A binder for BofC, a protein from Bacillus subtilis, has to recognise several kinds of chemistry at once. At this site, aromatic and aliphatic side chains lie between a helix and neighbouring strands, bordered by backbone polar groups and charged loops. Covering the nonpolar surface releases water, but any polar group covered with it needs a new partner. All structures and binding effects described here are inferred by computation; none has been measured.

Target sequence: AEVEHYEPLQVHVQLEKVYLDGDVSIEHKHEKVFSMDDFWAAYAGWTLVEQKKGYVLFRKQMDDISPLSKVNGYIGVSDNGVISTFHGRPEPASEPIQSFFQIDLERLESHMQKNLLKGIPFRTKAEFEDVIEHMKTYSG

Starting binder sequence: MSVKEKLIIETEALIEKIRNMKLPKPFNEQIRVADQQLELLEEVKAKVKADPEGKNDKKLTSELLFVKYGIKATLANIKKKKEELAAQ

Predicted starting complex, target first:
Amino acid sequence: AEVEHYEPLQVHVQLEKVYLDGDVSIEHKHEKVFSMDDFWAAYAGWTLVEQKKGYVLFRKQMDDISPLSKVNGYIGVSDNGVISTFHGRPEPASEPIQSFFQIDLERLESHMQKNLLKGIPFRTKAEFEDVIEHMKTYSG
Amino acid sequence: MSVKEKLIIETEALIEKIRNMKLPKPFNEQIRVADQQLELLEEVKAKVKADPEGKNDKKLTSELLFVKYGIKATLANIKKKKEELAAQ
Repeated sequence: AEVEHYEPLQVHVQLEKVYLDGDVSIEHKHEKVFSMDDFWAAYAGWTLVEQKKGYVLFRKQMDDISPLSKVNGYIGVSDNGVISTFHGRPEPASEPIQSFFQIDLERLESHMQKNLLKGIPFRTKAEFEDVIEHMKTYSG
Repeated sequence: MSVKEKLIIETEALIEKIRNMKLPKPFNEQIRVADQQLELLEEVKAKVKADPEGKNDKKLTSELLFVKYGIKATLANIKKKKEELAAQ
């Protein structure tokens, strides 16, 4: 092999899973790389975002909502009518997980406006997608 | 300073340039830049291999190989994205 003069490299691996609701889970690993082929093959399903001396940041887009959202996820509006996701019911000072698109709140029925201001719970990918797709019809 | 010391400094500077590179759009330009960086890295590797002290520096060899694989992974990701968009 071409590693006759090769010594194992210490690498800090940062893994970011990005979920549909905008949440990001972060994991840190410290690996000793004995084979470059094996190391990079193990992360073939990830996207390399950043590489520095002794460090890589890998990111994967997940086709699911985050585990935290499955427990406590809500869709609401932030300032200026922007559809957003939250952990916990949105409050005036709450920071959203992710902002998606602006809607015209006046086009919504009063009941739906009220529900959106209180926060619409979602616990599954399907529930998340249904609410988002419904709200998209009011974007503009 | 010794030849090895100068080579290490030049190699680390090149590695830092590659690591901080922001790829332009469009995809064909991104591929061209990544290919150019890989060619430059191969030239650096050749200089390291030709230097008696450099070629026996296992840590430097490991660093160069790590960078090479990173550029190759980036290039593969760019080509995959290009193919995905062309299939739409």

The binder is an 88-residue helical miniprotein that meets BofC mainly through its fourth helix. Each variant is made from the current lead, initially the starting design, and compared with it. Residues belong to the binder unless assigned to the target.

If glycine is introduced in place of Ala73, the predicted verdict for binding is impairment. The alanine, on the fourth helix, rests against target Trp40 and Leu48, whereas glycine keeps no lasting contact. Removing the methyl group probably uncovers nonpolar surface and may also loosen the helix. The starting design stays.

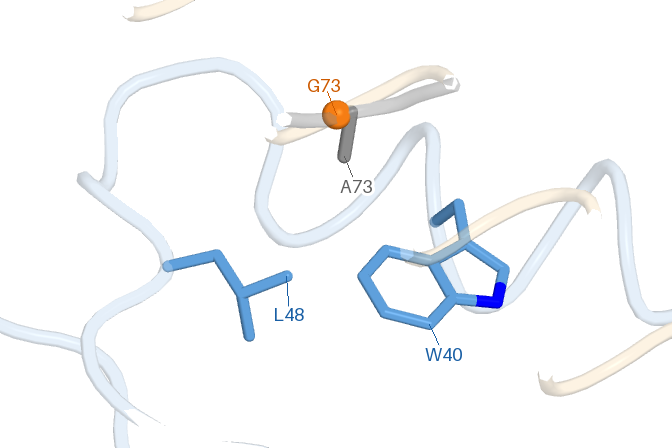
Glycine in place of Ala73, with the old side chain gray, the new residue orange, and target Trp40 and Leu48 blue. The close-ups each come from a single predicted structure, whose polar contacts are dashed; the text counts only contacts that most of the models share.

The computed annotation for threonine in place of Ile71 is affinity-neutral. Although this position is also on the fourth helix, neither side chain holds a contact with BofC, which may explain why a smaller, more polar residue is tolerated. The replacement is not kept.

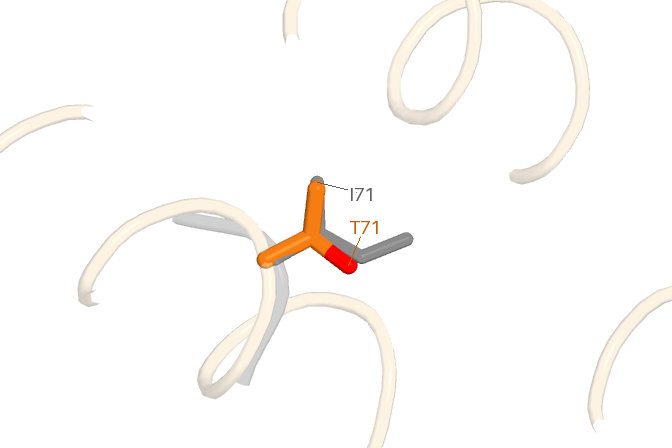
Threonine in place of Ile71, with no target residue near enough to be drawn.

Checked computationally, alanine in place of Val33, isoleucine in place of Val67 and histidine in place of Ala73 together look like an upgrade. His73 retains the contacts with target Trp40 and Leu48, extends to target Ala44 and Phe58, and hydrogen-bonds to the backbone of target Trp46, as Asn77 now does too. An imidazole suits such a spot, offering a flat face for packing and nitrogens for hydrogen bonding. Position 33 makes no steady contact and position 67 only grazes target Gln51, so histidine is the likeliest contributor, though this variant does not isolate it. All three replacements enter the current lead.

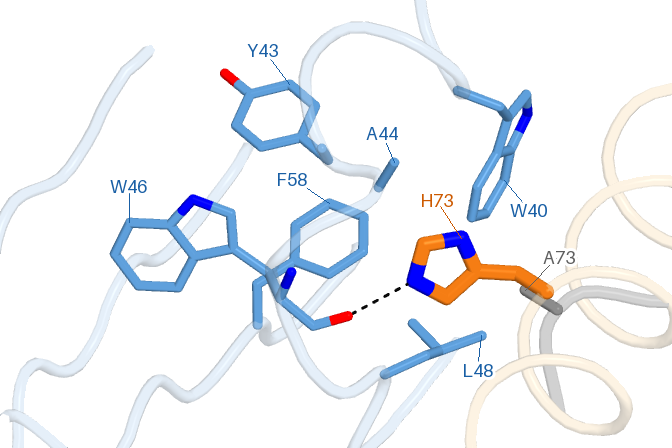
Histidine in place of Ala73, among target Trp40, Ala44, Trp46, Leu48 and Phe58.

With histidine in place of Arg19, glutamate in place of Lys49 and alanine in place of His73, engagement with the target is predicted to fade. On the first helix, His19 finds backbone hydrogen bonds at target Gln51 and Lys52, while position 49 loses a glancing touch on target Ala1. Ala73 keeps only target Leu48 of the histidine's partners, a plausible cause that cannot be separated from the other changes. The current lead stands.

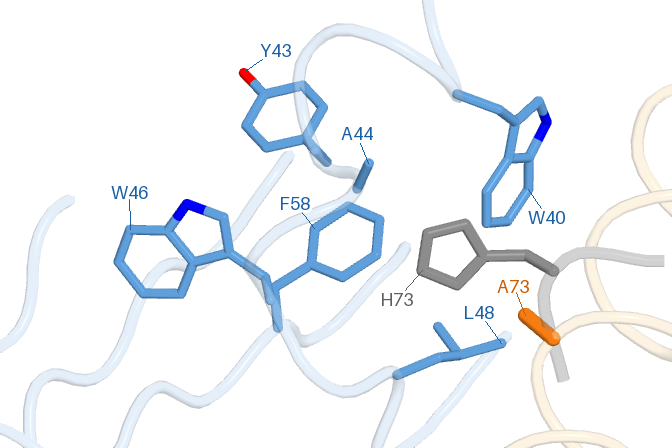
Alanine in place of His73, beside target Trp40, Ala44, Trp46, Leu48 and Phe58.

For tyrosine in place of Phe66, the modelled binding outlook is neutral. Either ring projects from the fourth helix into a pocket lined by target Leu9, Val11, Met36, Trp40 and Val56. Tyrosine adds hydrogen bonds to the backbone of target Lys52 and Tyr55 but loses touch with target Phe39. The new bonds may merely repay the cost of taking a hydroxyl out of water. Phe66 stays.

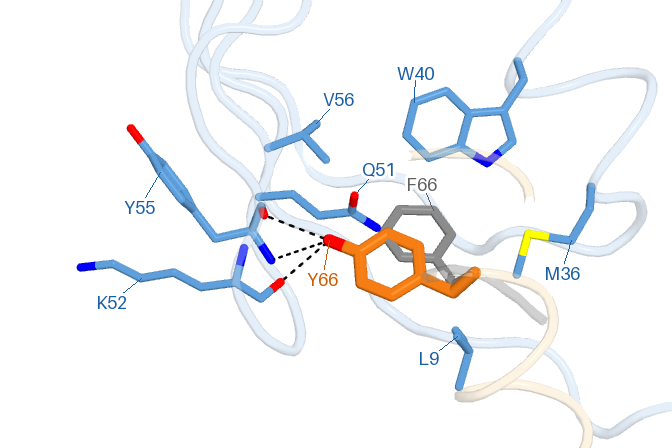
Tyrosine in place of Phe66, with target Leu9, Met36, Trp40, Lys52 and Tyr55.

If tryptophan is introduced in place of Arg19, arginine in place of Lys58 and tryptophan in place of Glu63, the expected verdict is no change. Trp19 lies against target Leu48 and Gln51, and Trp63 trades a salt bridge with target Lys53 for packing along target Lys52 to Gly54. Arg58 keeps target Tyr6 but exchanges target His5 and Glu7 for Val3. Gains and losses seem to cancel, and none of the three is retained.

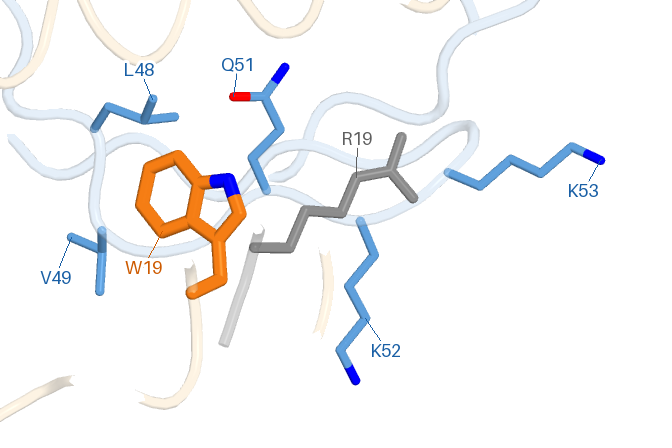
Tryptophan in place of Arg19, near target Leu48, Gln51, Lys52 and Lys53.

The predicted annotation for asparagine in place of Lys58, methionine in place of Phe66 and tyrosine in place of His73 is affinity-reducing. Asn58 loses target His5, and the flexible Met66 no longer reaches target Val56. Tyr73 still packs and bonds to the backbone, but nearby Asn77 lets go of target Trp46 and Thr47, perhaps displaced by the larger ring. Any of these could be responsible, and the variant is set aside.

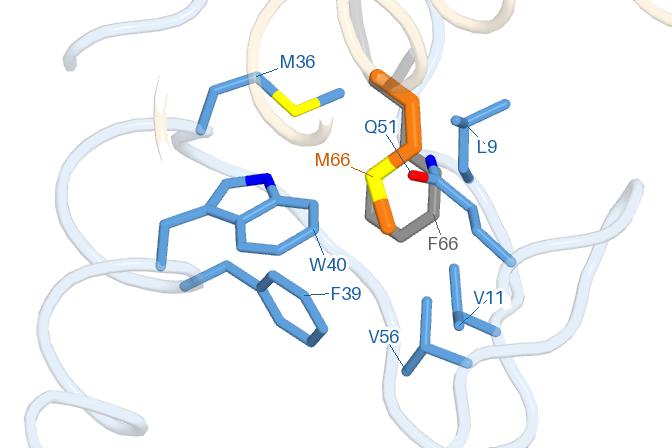
Methionine in place of Phe66, among target Leu9, Val11, Met36, Phe39, Trp40 and Val56.

In the computed comparison, valine in place of Glu12, methionine in place of Lys49 and arginine in place of Leu65 look like a slight downgrade. Val12 settles against target Lys53, and Met49 has no regular partner. Leu65 spans target Tyr6 and Met36, whereas arginine keeps only the methionine. The salt bridge from Glu63 to target Lys53 also goes, so small losses may outweigh the new first-helix contacts. The current lead is unchanged.

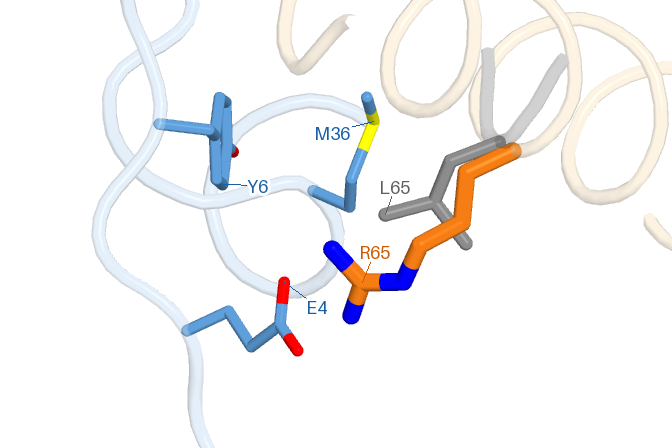
Arginine in place of Leu65, near target Glu4, Tyr6 and Met36.

With leucine in place of Lys59 and methionine in place of His73, modelled engagement remains steady. Lys59 leans on target Glu7, which leucine only brushes. Met73 gives up the backbone hydrogen bond but still covers target Trp40, Leu48 and Phe58, suggesting that well-fitted packing supplies much of this position's value. Neither replacement is adopted.

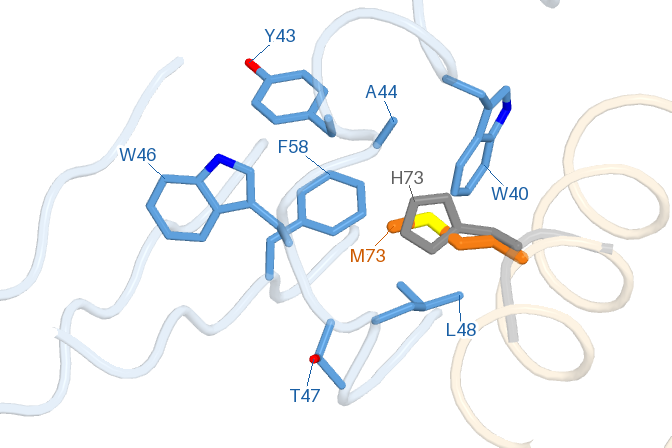
Methionine in place of His73, beside target Trp40, Trp46, Leu48 and Phe58.

For lysine in place of Arg19, the predicted binding outlook is positive. Arginine lies against target Lys52 and Lys53, both of its own charge, whereas lysine forms a salt bridge with target Glu50. Ile15 also gains contact with target Lys52. Since the charge is conserved, the benefit probably comes from where it is placed. This variant becomes the current lead.

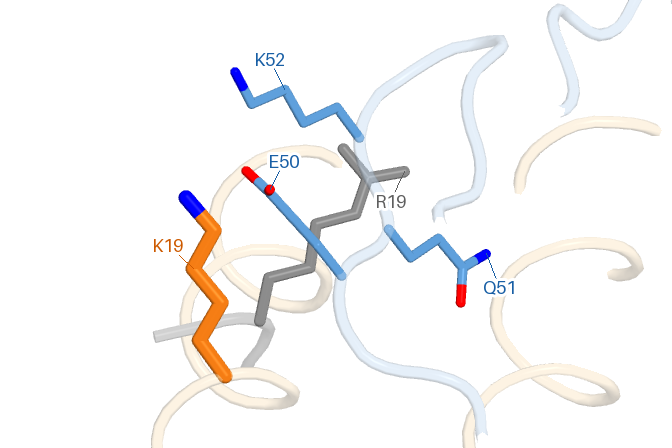
Lysine in place of Arg19, with the old binder laid onto the new pose beside target Glu50, Gln51 and Lys52.

If isoleucine is introduced in place of Leu75, the computed verdict is probably impairment. Neither residue steadily touches BofC, so direct contacts offer no explanation. Salt bridges from Glu12 to target Lys53 and from Lys45 to target Glu4 disappear, possibly because a beta-branched side chain shifts the binder's helices. Leu75 stays.

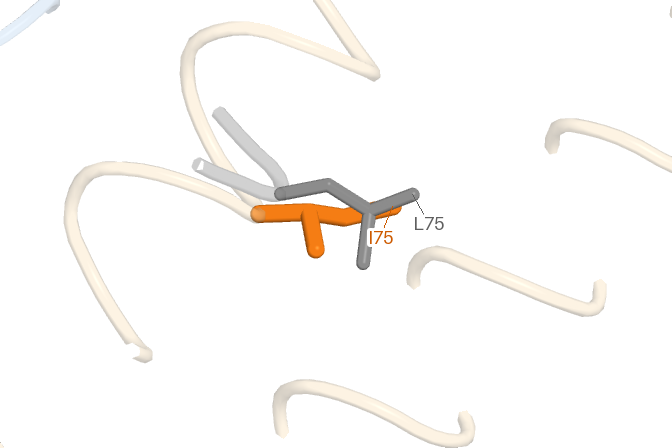
Isoleucine in place of Leu75, with no target residue close enough to appear.

The computed annotation for alanine in place of His73 is strongly affinity-reducing. The methyl group still meets target Trp40 and Leu48, but the contacts with target Ala44 and Phe58 and the bond to target Trp46 are gone. Asn77 loses its hold on target Trp46 and Thr47 as well. This single replacement isolates the histidine's contribution, which appears to include both filling the site and positioning a neighbour one turn away. His73 is retained.

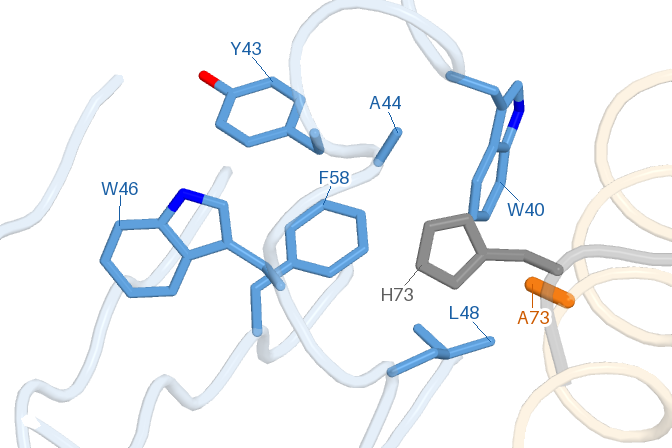
Alanine in place of His73, facing target Trp40, Ala44, Trp46, Leu48 and Phe58.

Checked computationally, histidine in place of Lys22 with tyrosine in place of Phe66 looks like a slight upgrade. Lys22, on the first helix, bonds only to the backbone of target Leu48; histidine bonds to the backbones of target Leu48 and Val49 and nestles against both. Tyr66 again reaches the backbone of target Lys52 and Tyr55. Because tyrosine alone is neutral in an earlier background, the gain may come from His22 or from the pairing. Both join the current lead.

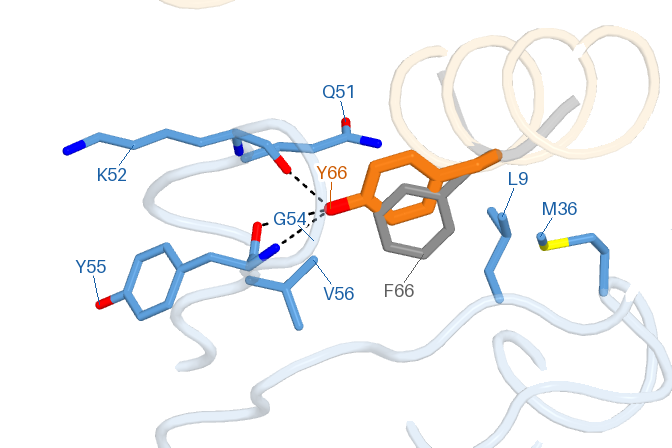
Tyrosine in place of Phe66, among target Leu9, Met36, Gln51, Lys52, Tyr55 and Val56.

With leucine in place of Ile15, engagement is expected to hold steady. Both isomers lie against target Lys52 and Lys53, whose side chains are largely hydrocarbon. Leucine picks up target Gln51 as Ile18 loses it, apparently an even exchange, and Ile15 stays.

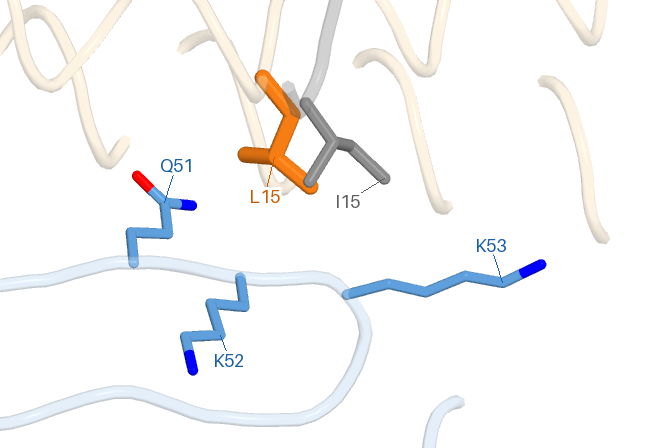
Leucine in place of Ile15, alongside target Gln51, Lys52 and Lys53.

For lysine in place of His22, phenylalanine in place of Tyr66 and phenylalanine in place of His73, the predicted outlook is negative. The first two replacements surrender the recently added backbone bonds. Phe73 covers target Trp40, Leu48 and Phe58, but its ring has no polar atom for the backbone of target Trp46. The combined loss of hydrogen bonds is a reasonable explanation, and the current lead stands.

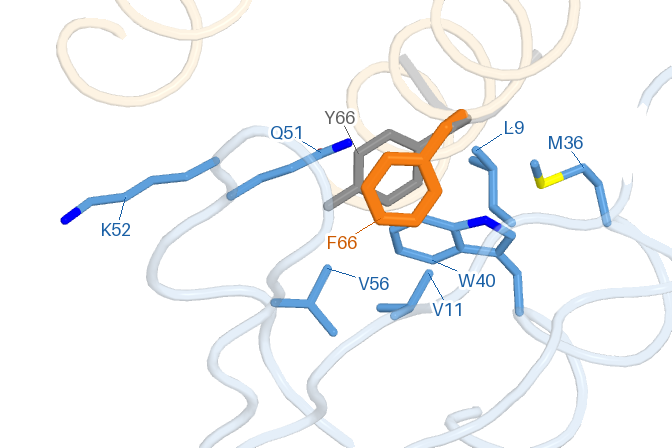
Phenylalanine in place of Tyr66, with target Leu9, Val11, Met36, Trp40, Lys52 and Val56.

If arginine is introduced in place of Lys45, valine in place of Thr61 and serine in place of Ile71, the modelled verdict is no change. On the second helix, position 45 moves its salt bridge from target Glu2 to target Glu4. Valine meets target Tyr6 as the similarly shaped threonine does, and position 71 still only skims target Gln51. Each role seems preserved, and nothing is carried forward.

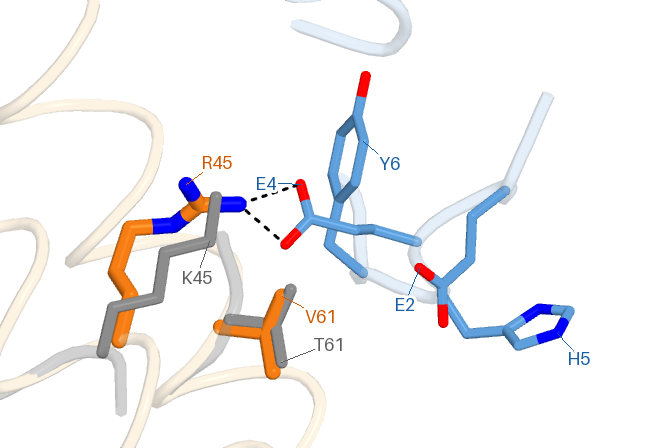
Valine in place of Thr61 and arginine in place of Lys45, near target Glu2, Glu4, His5 and Tyr6.

The predicted annotation for leucine in place of Lys58 with glutamate in place of His73 is strongly affinity-reducing. No reliable arrangement of the complex emerges, so the new contacts are unknown. In the current lead, Lys58 runs along target His5, Tyr6 and Glu7, while His73 occupies largely nonpolar surroundings where a carboxylate would probably be costly to bury. The two effects cannot be separated, and both replacements are dropped.

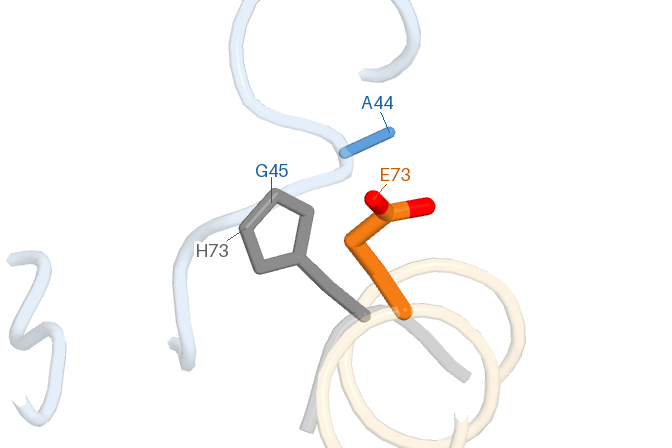
Glutamate in place of His73, with the old binder laid onto the new pose near target Ala44 and Gly45.

In the computed comparison, glutamate in place of Pro26, tryptophan in place of Tyr66 and lysine in place of His73 look like a large downgrade. Position 26, in a loop, has no steady target partner either way. Trp66 occupies the pocket but lacks the bond to target Tyr55, and Lys73 bonds to the backbone of target Tyr43, Ala44 and Trp46 but misses target Phe58. Ile15 and Ile18 lose their packing too. Excess bulk, a buried charge or an altered loop could each contribute, and the variant is discarded.

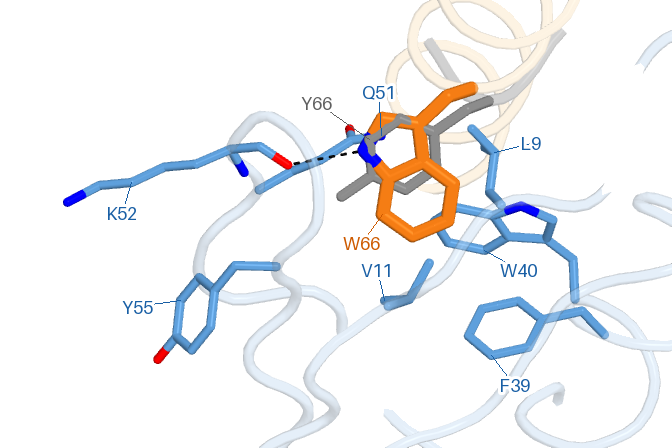
Tryptophan in place of Tyr66, among target Leu9, Val11, Phe39, Trp40, Lys52 and Tyr55.

The best design overall carries Lys19, His22, Ala33, Tyr66, Ile67 and His73. It is predicted to bind far better than the starting design, and its interface is modelled with confidence.

Final binder sequence: MSVKEKLIIETEALIEKIKNMHLPKPFNEQIRAADQQLELLEEVKAKVKADPEGKNDKKLTSELLYIKYGIKHTLANIKKKKEELAAQ

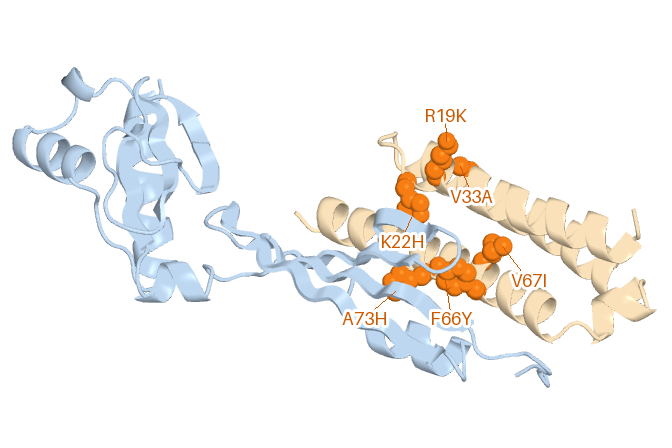
The whole final complex, with the target pale blue, the binder pale orange and the side chains that differ from the start shown as orange spheres.

The predictions favor a helix that presents positions 66, 69 and 73 around target Trp40. The clearest preference is for histidine at 73, reaching target Phe58 and the backbone of target Trp46 with Asn77 alongside; methionine is tolerated in the one combination tried. Position 66 suits phenylalanine or tyrosine. Tyr69, never varied, covers target Met36 and Trp40, while Lys58, Thr61, Ser62 and Leu65 gather around target Tyr6.

On the first helix, the predictions favor a lysine at 19 that can pair with target Glu50, accept isoleucine or leucine at 15, and tentatively support histidine at 22 against the target strand. They argue against small residues at 73 and probably against isoleucine at 75. Charged or larger aromatic residues at 73, and methionine or tryptophan at 66, also call for caution, although the evidence against them comes only from variants with several replacements.